# Side-chain chemistry of a nanobody against a transglycosylase

The site on this transglycosylase mixes oily side chains with charged ones across strands, loops and helices. A binder must fit that uneven surface while compensating any polar groups it takes away from water.

Target sequence, possibly a single domain of the protein: MKVTCDRCHKEFDNILKEKEKQIDGQCIIRTYLECPHCGEQYDVCYDSQSTLVLKKQIRRHTAMLGIIRDEHQYRRKLKDIEKKQKRLEREMKILQTKYCKYFEEKED

Starting nanobody: QLQLVESGGGLVQAGGSMRLSCAASGSIIFSYMGWHRQAPGKQRELVAAILAGLTSYDDSVKGRFTISRDNTKNTVYLQMNSLKVEDTAVYYCARGGVRGTEFDYWGQGTQVTVSS

Predicted starting complex, target first:
């Protein structure tokens, strides 16, 4: 699906790009969109090793729901997934607040 | 588990306006969010989407529909203006992953009926 650039108003494919930096002794990954026509960039999210692990765990545990037949085990797994999702949301908000400025380029 | 609940549908005359809401039980700030619709006997189609503050619209609704979101309320909106009979459908809110290629969470749908 295509998106419309807010700067140049041309459409482009929503292909995600990643940029990695070492900050505070850890790898921080910025995920963003870039308009191929004017170069304007749009932040999507920021990840650390912790958020990447959480995303992988959530994907794995969600896939396990499809094979669980016992209702109590199923509900317990749902609660665990929800807890991990809430933790992921909190951590990603912290990363965006703390690290978005480290990926800004000088405009002079 | 993320839950999506649509509201705001109903009956409206052609030329009228309607706003749909999609309340999420968790944060949607980092999500690819979309509105889809399915008319009787037709395939479900993507109508509007929002990712990173950028929007996308199907050609049939450009200039008439506006997708927006309120991250503090975890709610996505679809403002529909200049409604036509062909806009009659069940409208679904959906969430996709960061990559934005597939939608993995869906609401129950809300009926929109446009009468002449």
């Amino acid at each position: 699906m295509k998106v419309t650039c807010d700067r140049c108003h041309k459409e482009f494919d929503n292909i995600l790009k990643e940029k990695e930096k070492q900050i505070d002794g850890q790898c921080i990954i910025r995920t963003y969109l870039e308009c191929p026509h004017c170069g304007e960039q749009y932040d999507v999210c920021y990840d650390s090793q912790s958020t990447l692990v959480l995303k992988k765990q959530i994907r794995r545990h969600t896939a396990m729901l499809g094979i669980i037949r016992d209702e109590h085990q199923y509900r317990r797994k749902l609660k665990d997934i929800e807890k991990k999702q809430k933790r992921l949301e909190r951590e990603m908000k912290i990363l965006q607040t703390k690290y978005c400025k480290y990926f800004e380029e000088k405009e002079d | 588990q993320l839950q999506l609940v649509e509201s705001g549908g109903g009956l409206v005359q052609a030329g009228g306006s309607m706003r749909l809401s999609c309340a999420a039980s968790g944060s949607i700030i980092f999500s690819y969010m979309g509105w889809h619709r399915q008319a009787p006997g037709k395939q479900r189609e993507l109508v509007a989407a929002i990712l990173a503050g950028l929007t996308s619209y199907d050609d049939s609704v450009k200039g008439r529909f506006t997708i927006s979101r309120d991250n503090t309320k975890n709610t996505v909106y679809l403002q529909m203006n200049s409604l036509k009979v062909e806009d009659t459908a069940v409208y679904y809110c959906a969430r996709g992953g960061v990559r934005g290629t597939e939608f993995d969470y869906w609401g129950q749908g809300t009926q929109v009926t446009v009468s002449s």

Residues are numbered sequentially along each chain, not by an antibody scheme. All structures and binding effects here are computed, not measured in a laboratory. Every substitution is in the binder, and each mutant is compared with its parent, the best design so far.

## Phe30Lys/Ala52Leu

Problem: Phe30 in CDR1 rests against target Cys45, Met92, Lys93 and Gln96, and Ala52 in CDR2 against target Val44. Is Phe30Lys/Ala52Leu predicted to bind worse than the parent?

Solution: Yes, worse. No reliable pose emerges, and the effects of added charge and added bulk cannot be separated.

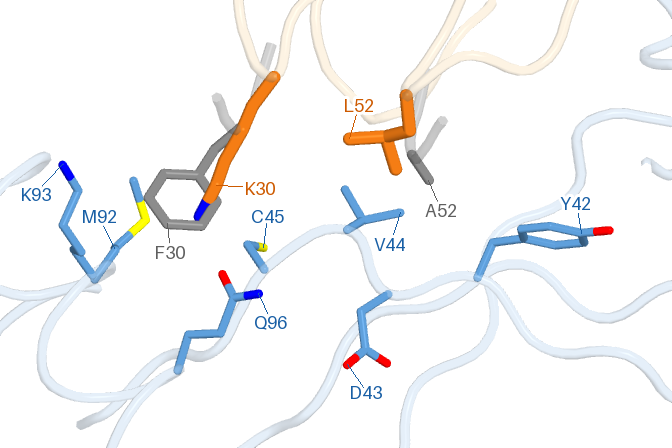
Phe30Lys/Ala52Leu near target Val44, Cys45 and Met92, with old side chains gray, new ones orange and target residues blue. These views use one predicted model apiece and draw its polar contacts as dashes; the text goes by what most predictions agree on, which may be fewer bonds.

## Leu54Val

Problem: Leu54 in CDR2 nestles among target Val3, Asp6, Phe12 and Tyr42. Does Leu54Val sacrifice predicted binding strength?

Solution: Yes, strength is sacrificed. The pose is uncertain, but the shorter valine may fail to span this largely nonpolar patch.

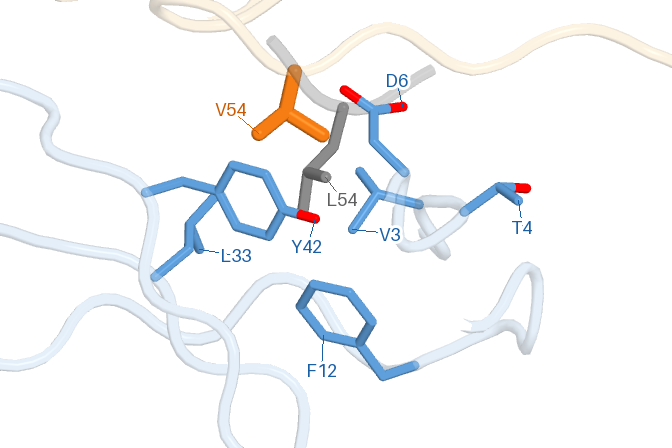
Leu54Val with target Val3, Phe12 and Tyr42.

## Arg99Gly

Problem: Arg99 in CDR3 lies against target Leu16. Up, down or flat: how does Arg99Gly affect predicted binding?

Solution: Up, by a large margin, and this mutant becomes the parent. Glycine only grazes target Leu16, so its contacts do not explain the gain. It may relieve crowding or allow a better loop shape.

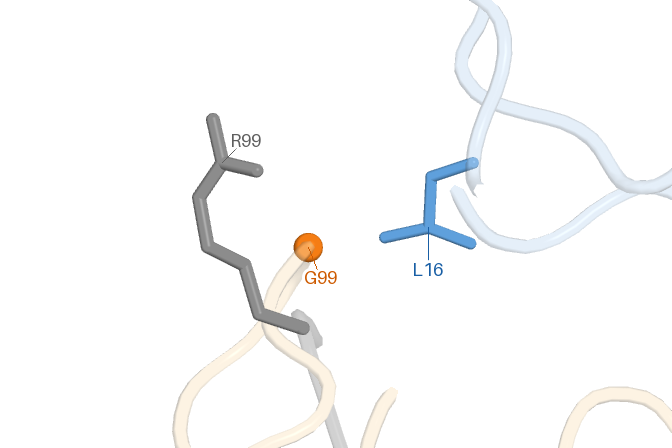
Arg99Gly beside target Leu16.

## Thr55Gln

Problem: Thr55 in CDR2 shares a backbone-to-backbone hydrogen bond with target Thr4. Is Thr55Gln expected to bind worse than the parent?

Solution: No, they are comparable, and the parent stays. The bond persists, and binder Phe30 picks up target Gln96. A main-chain bond probably depends little on which of these side chains is present.

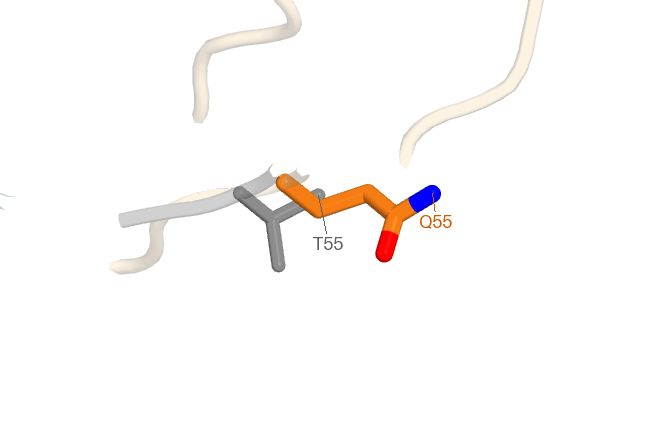
Thr55Gln, with no target residue near enough to draw.

## Ala52Ile

Problem: Ala52 in the current parent touches target Tyr42 and Val44. Does Ala52Ile sacrifice modelled binding strength?

Solution: Yes, a great deal. The binder cannot be placed with confidence. Isoleucine matches these neighbours in hydrophobicity, but its branched side chain probably overfills a space suited to a methyl group.

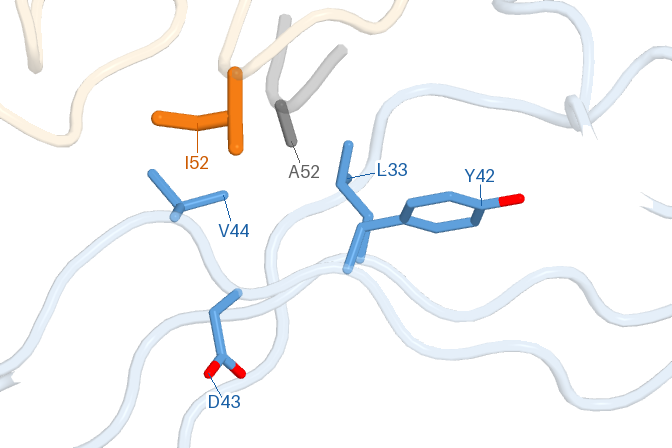
Ala52Ile with target Tyr42 and Val44.

## Phe30Gln/Gly99Trp

Problem: Phe30 contacts target Cys45, Met92 and Lys93, while Gly99 skims target Leu16. Up, down or flat: where does Phe30Gln/Gly99Trp send predicted binding?

Solution: Sharply down. Binder Gln30 hydrogen-bonds to target Gln96, and the tryptophan meets target Lys55, Lys56 and Arg59, but binder Ser27 loses target Glu89. The new contacts apparently cannot replace the old, and either substitution could be responsible.

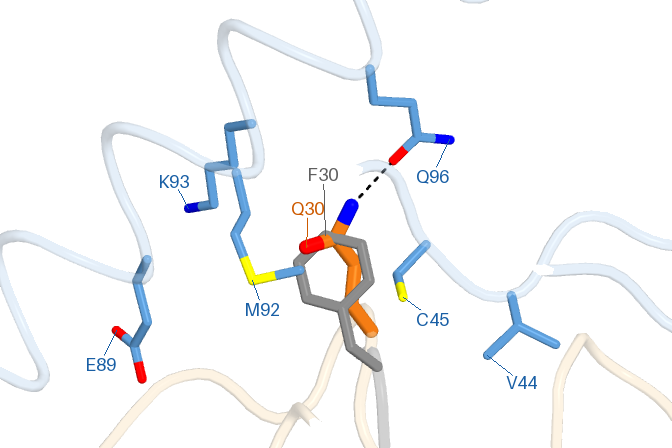
Phe30Gln with target Cys45, Met92 and Gln96.

## Ile29Gln/Ala52Arg

Problem: Ile29 in CDR1 hardly reaches target Lys93, and Ala52 sits against target Tyr42 and Val44. Is Ile29Gln/Ala52Arg predicted to bind worse than the parent?

Solution: Yes, far worse, with no dependable pose. Crowding by arginine would agree with the Ala52Ile result, although Ile29Gln may contribute.

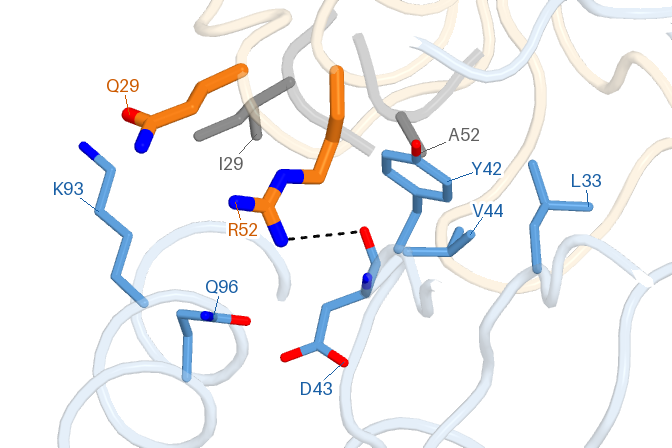
Ile29Gln/Ala52Arg with target Tyr42, Val44 and Lys93.

## Phe30Thr/Leu51Arg

Problem: Phe30 leans on target Cys45, Met92 and Lys93, and Leu51 in CDR2 on target Leu33 and Val44. Does Phe30Thr/Leu51Arg sacrifice computed binding strength?

Solution: Yes, strength falls. Threonine merely brushes target Val44, while arginine keeps the leucine's partners and adds target Leu16. Target Glu89 gains a salt bridge with binder Arg95 but loses binder Ser27, and binder Val98 leaves target Lys55. Lost aromatic packing is a plausible cause, though it is not isolated here.

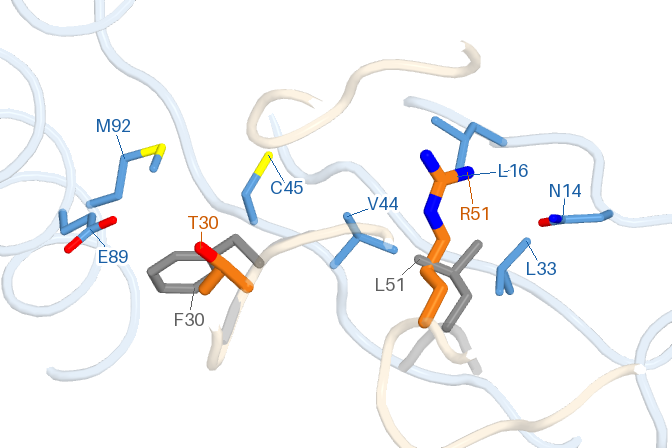
Phe30Thr/Leu51Arg with target Leu16, Leu33, Val44 and Met92.

## Phe30Met

Problem: The Phe30 ring lies against target Cys45, Met92 and Lys93. Up, down or flat: how does Phe30Met affect modelled binding?

Solution: Far down. Methionine still reaches target Cys45 and Met92, and touches target Gln96 in place of Lys93, so contacts alone explain little. A flat, rigid ring may fill this spot better than a flexible hydrophobic chain.

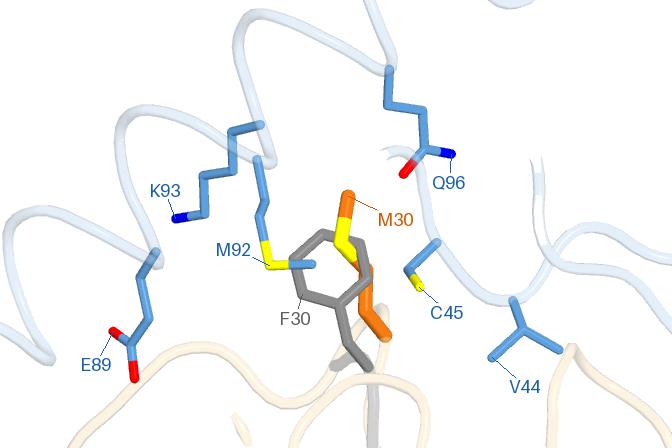
Phe30Met with target Cys45, Met92, Lys93 and Gln96.

## Val98Pro

Problem: Val98 in CDR3 touches target Cys45, Lys55 and Met92. Is Val98Pro predicted to bind worse than the parent?

Solution: No, it is better, and it is carried forward. Proline stays against target Met92 and its backbone accepts a hydrogen bond from target Lys55, while binder Phe30 adds target Gln96. Proline's ring restricts the backbone and may hold the loop in a suitable shape.

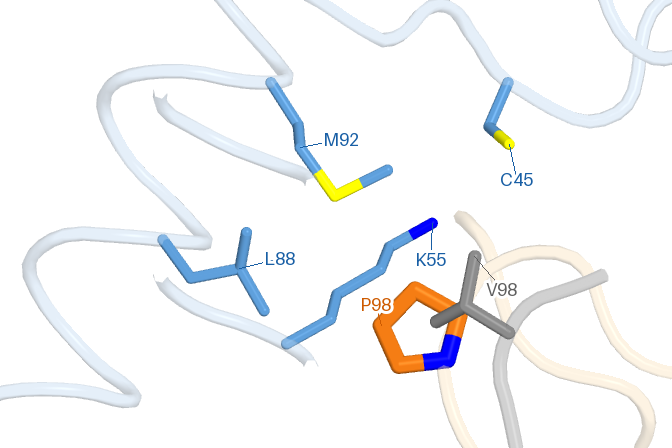
Val98Pro with target Cys45, Lys55 and Met92.

## Phe30Ile/Ala49Leu

Problem: Phe30 now meets target Cys45, Met92, Lys93 and Gln96, and Ala49 in CDR2 just reaches target Met1. Does Phe30Ile/Ala49Leu sacrifice predicted strength?

Solution: Yes, heavily, and no trustworthy pose results. Losing the ring may hurt as it seems to in Phe30Met, but the leucine's share is unknown.

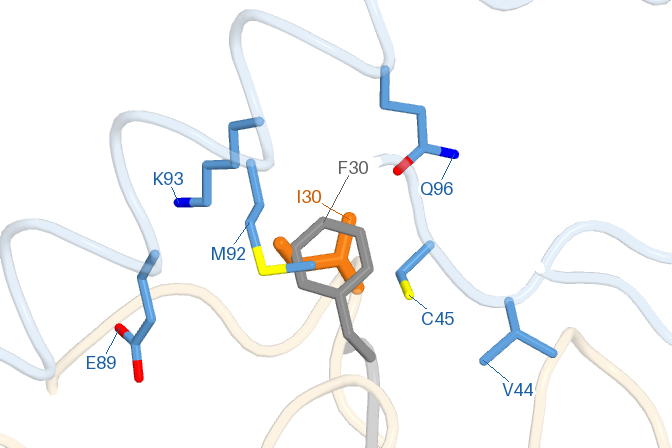
Phe30Ile with target Cys45, Met92 and Lys93.

## Leu51Asp

Problem: Leu51 covers target Leu33 and Val44. Up, down or flat: what does Leu51Asp do to computed binding?

Solution: Steeply down. The pose is unresolved, but a carboxylate would probably shed water here without finding a polar partner in these two hydrocarbon side chains.

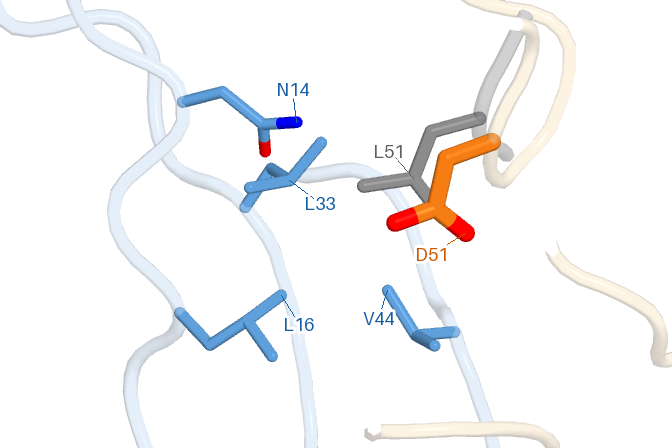
Leu51Asp with target Leu33 and Val44.

## Ala52Pro/Thr55Asn

Problem: Ala52 abuts target Tyr42 and Val44, and Thr55 pairs its backbone with that of target Thr4. Is Ala52Pro/Thr55Asn expected to bind worse than the parent?

Solution: Yes, much worse, with no reliable placement. Since position 55 tolerates glutamine, distortion of CDR2 by proline seems the likelier cause, but neither substitution is tested alone.

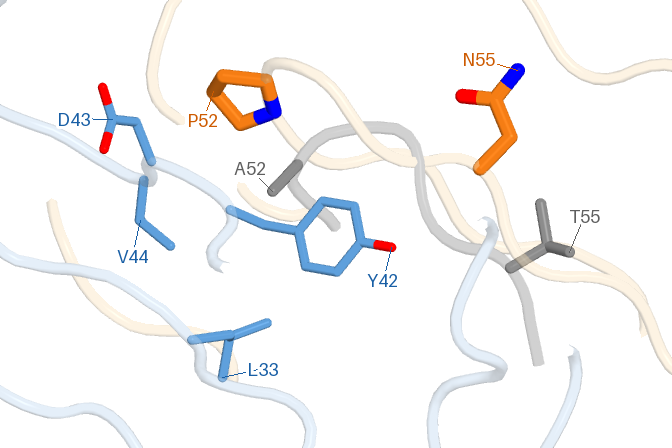
Ala52Pro/Thr55Asn with target Tyr42 and Val44.

## Ala49Phe

Problem: Ala49 makes only glancing contact with target Met1. Does Ala49Phe sacrifice modelled strength?

Solution: Yes, strength drops. The ring reaches target Met1, Val3 and Asn14, and binder Tyr105 gains a hydrogen bond to target Gln85. These additions leave the loss unexplained, though accommodating the ring may strain the fit.

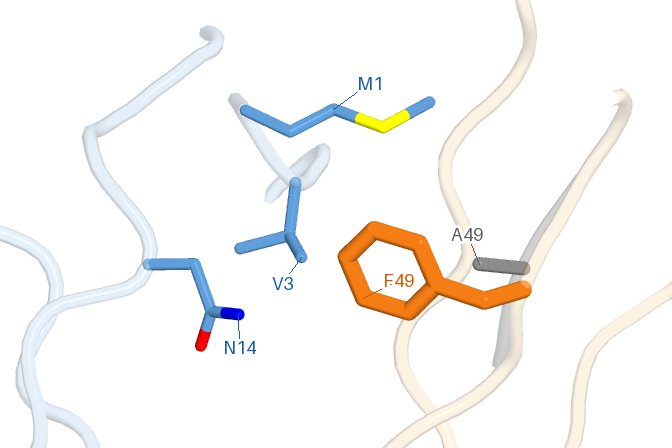
Ala49Phe with target Met1, Val3 and Asn14.

## Gly99Leu

Problem: Gly99 now lightly brushes target Leu16, Thr31, Val44 and Cys45. Up, down or flat: how does Gly99Leu affect predicted binding?

Solution: Far down. Leucine grazes only target Leu16, and binder Leu2, Ala52 and Pro98 lose their packing against target Gln85, Tyr42 and Met92, respectively. With arginine also inferior here, the loop probably needs glycine's small size or backbone freedom.

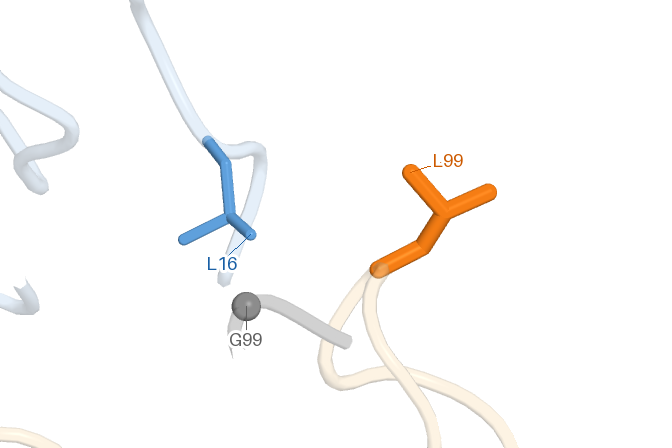
Gly99Leu near target Leu16, with the old binder overlaid on the new pose.

## Ser27Arg

Problem: Ser27 in CDR1 sits against target Glu89 and hydrogen-bonds to it through the binder backbone. Is Ser27Arg predicted to bind worse than the parent?

Solution: Yes, far worse. Arginine lies against target Lys93 instead of pairing with the glutamate. Binder Leu2 loses its packing with target Gln85, and binder Phe30 with target Cys45. Serine's compactness may permit the close approach that the backbone bond needs.

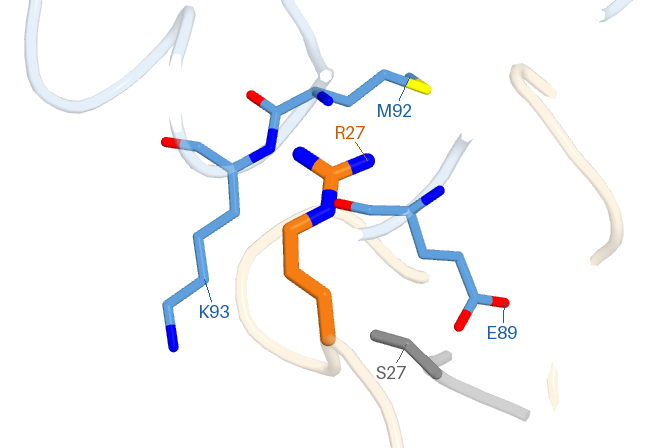
Ser27Arg with target Glu89, Met92 and Lys93.

## Phe30Arg

Problem: Phe30 spans target Cys45 on a strand and target Met92, Lys93 and Gln96 on a helix. Does Phe30Arg sacrifice computed strength?

Solution: Yes, severely. Arginine touches target Val44 and hydrogen-bonds to its backbone and to target Gln96. The pose shifts, and binder Leu2, Ala52 and Pro98 each lose a packing contact. Polar bonds appear to be a poor exchange for the ring's fit.

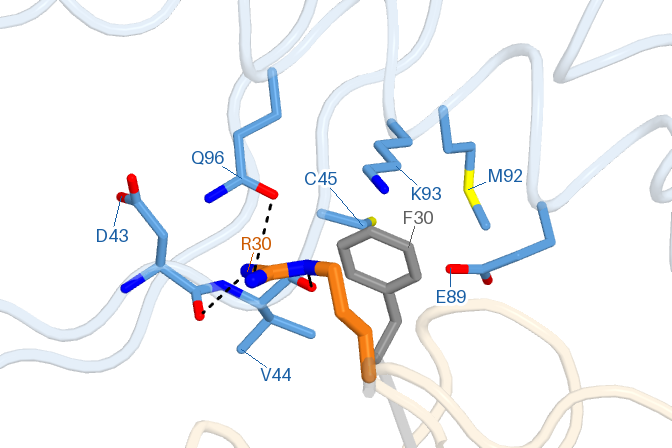
Phe30Arg with target Val44, Met92 and Gln96.

## Tyr32Arg/Gly100Glu

Problem: Tyr32 in CDR1 hydrogen-bonds to target Asn14, and Gly100 in CDR3 scarcely meets target Leu16. Up, down or flat: how does Tyr32Arg/Gly100Glu affect predicted binding?

Solution: Up, and both substitutions are kept. The arginine only skims target Asn14, while binder Glu100 and Asp104 both form salt bridges with target Arg59. Charge pairing plausibly outweighs the lost hydrogen bond, but neither substitution can be credited alone.

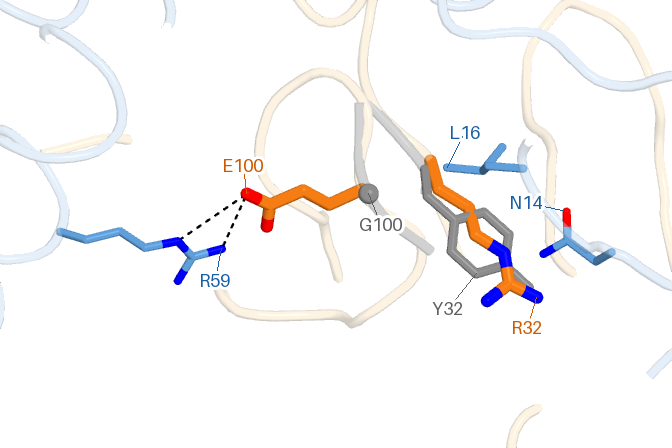
Tyr32Arg/Gly100Glu with target Asn14, Leu16 and Arg59.

## Ala52Phe/Thr101Leu

Problem: Ala52 rests on target Tyr42, and Thr101 in CDR3 on target Leu16. Is Ala52Phe/Thr101Leu expected to bind worse than the parent?

Solution: Yes, far worse. Phenylalanine meets target Asp43 and Val44, and the new leucine meets target Asn14 and Leu16. Binder Leu51 loses target Leu33, and binder Leu54 loses target Phe12. The ring may wedge CDR2 away, although Thr101Leu could share the blame.

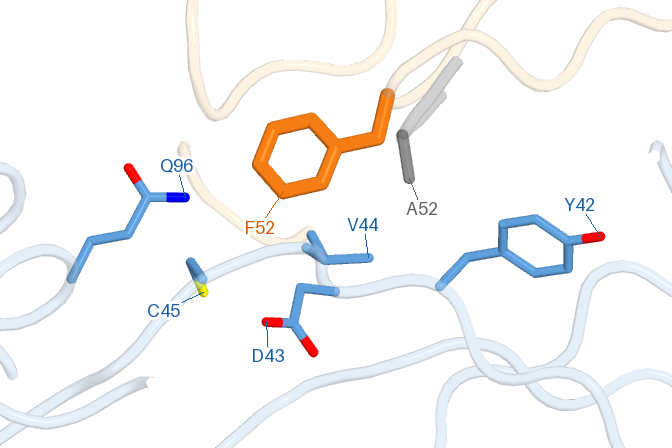
Ala52Phe with target Tyr42, Asp43 and Val44.

## What this target wants from a binder

The best design overall carries Tyr32Arg/Val98Pro/Arg99Gly/Gly100Glu. It is predicted to bind far better than the starting nanobody, and its interface is modelled with confidence.

Final sequence: QLQLVESGGGLVQAGGSMRLSCAASGSIIFSRMGWHRQAPGKQRELVAAILAGLTSYDDSVKGRFTISRDNTKNTVYLQMNSLKVEDTAVYYCARGGPGETEFDYWGQGTQVTVSS

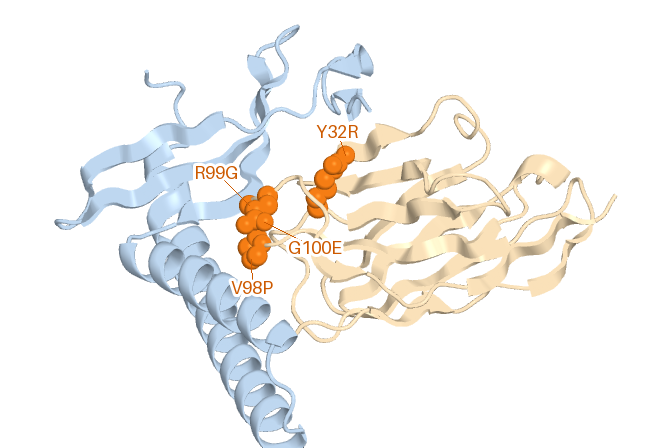
The whole final complex, with the target pale blue, the binder pale orange and side chains that differ from the start as orange spheres.

The predictions favor closely fitted nonpolar contacts: an aromatic ring at binder position 30 against target Cys45 and Met92, leucines at binder positions 51 and 54 against the target's strands, and small alanines at binder positions 49 and 52. Backbone hydrogen bonds support this packing, joining compact binder Ser27 to target Glu89 and the more tolerant binder position 55 to target Thr4.

In CDR3, they favor proline at 98, glycine at 99 and acidic side chains at 100 and 104 facing target Arg59, with the caveat that binder Glu100 is assessed only together with Arg32.

They argue against replacing the binder's Phe30 ring, putting an acid at 51, shortening Leu54, or adding bulk at 27, 49, 52 or 99. On this surface, a larger side chain can gain contacts and still weaken predicted binding.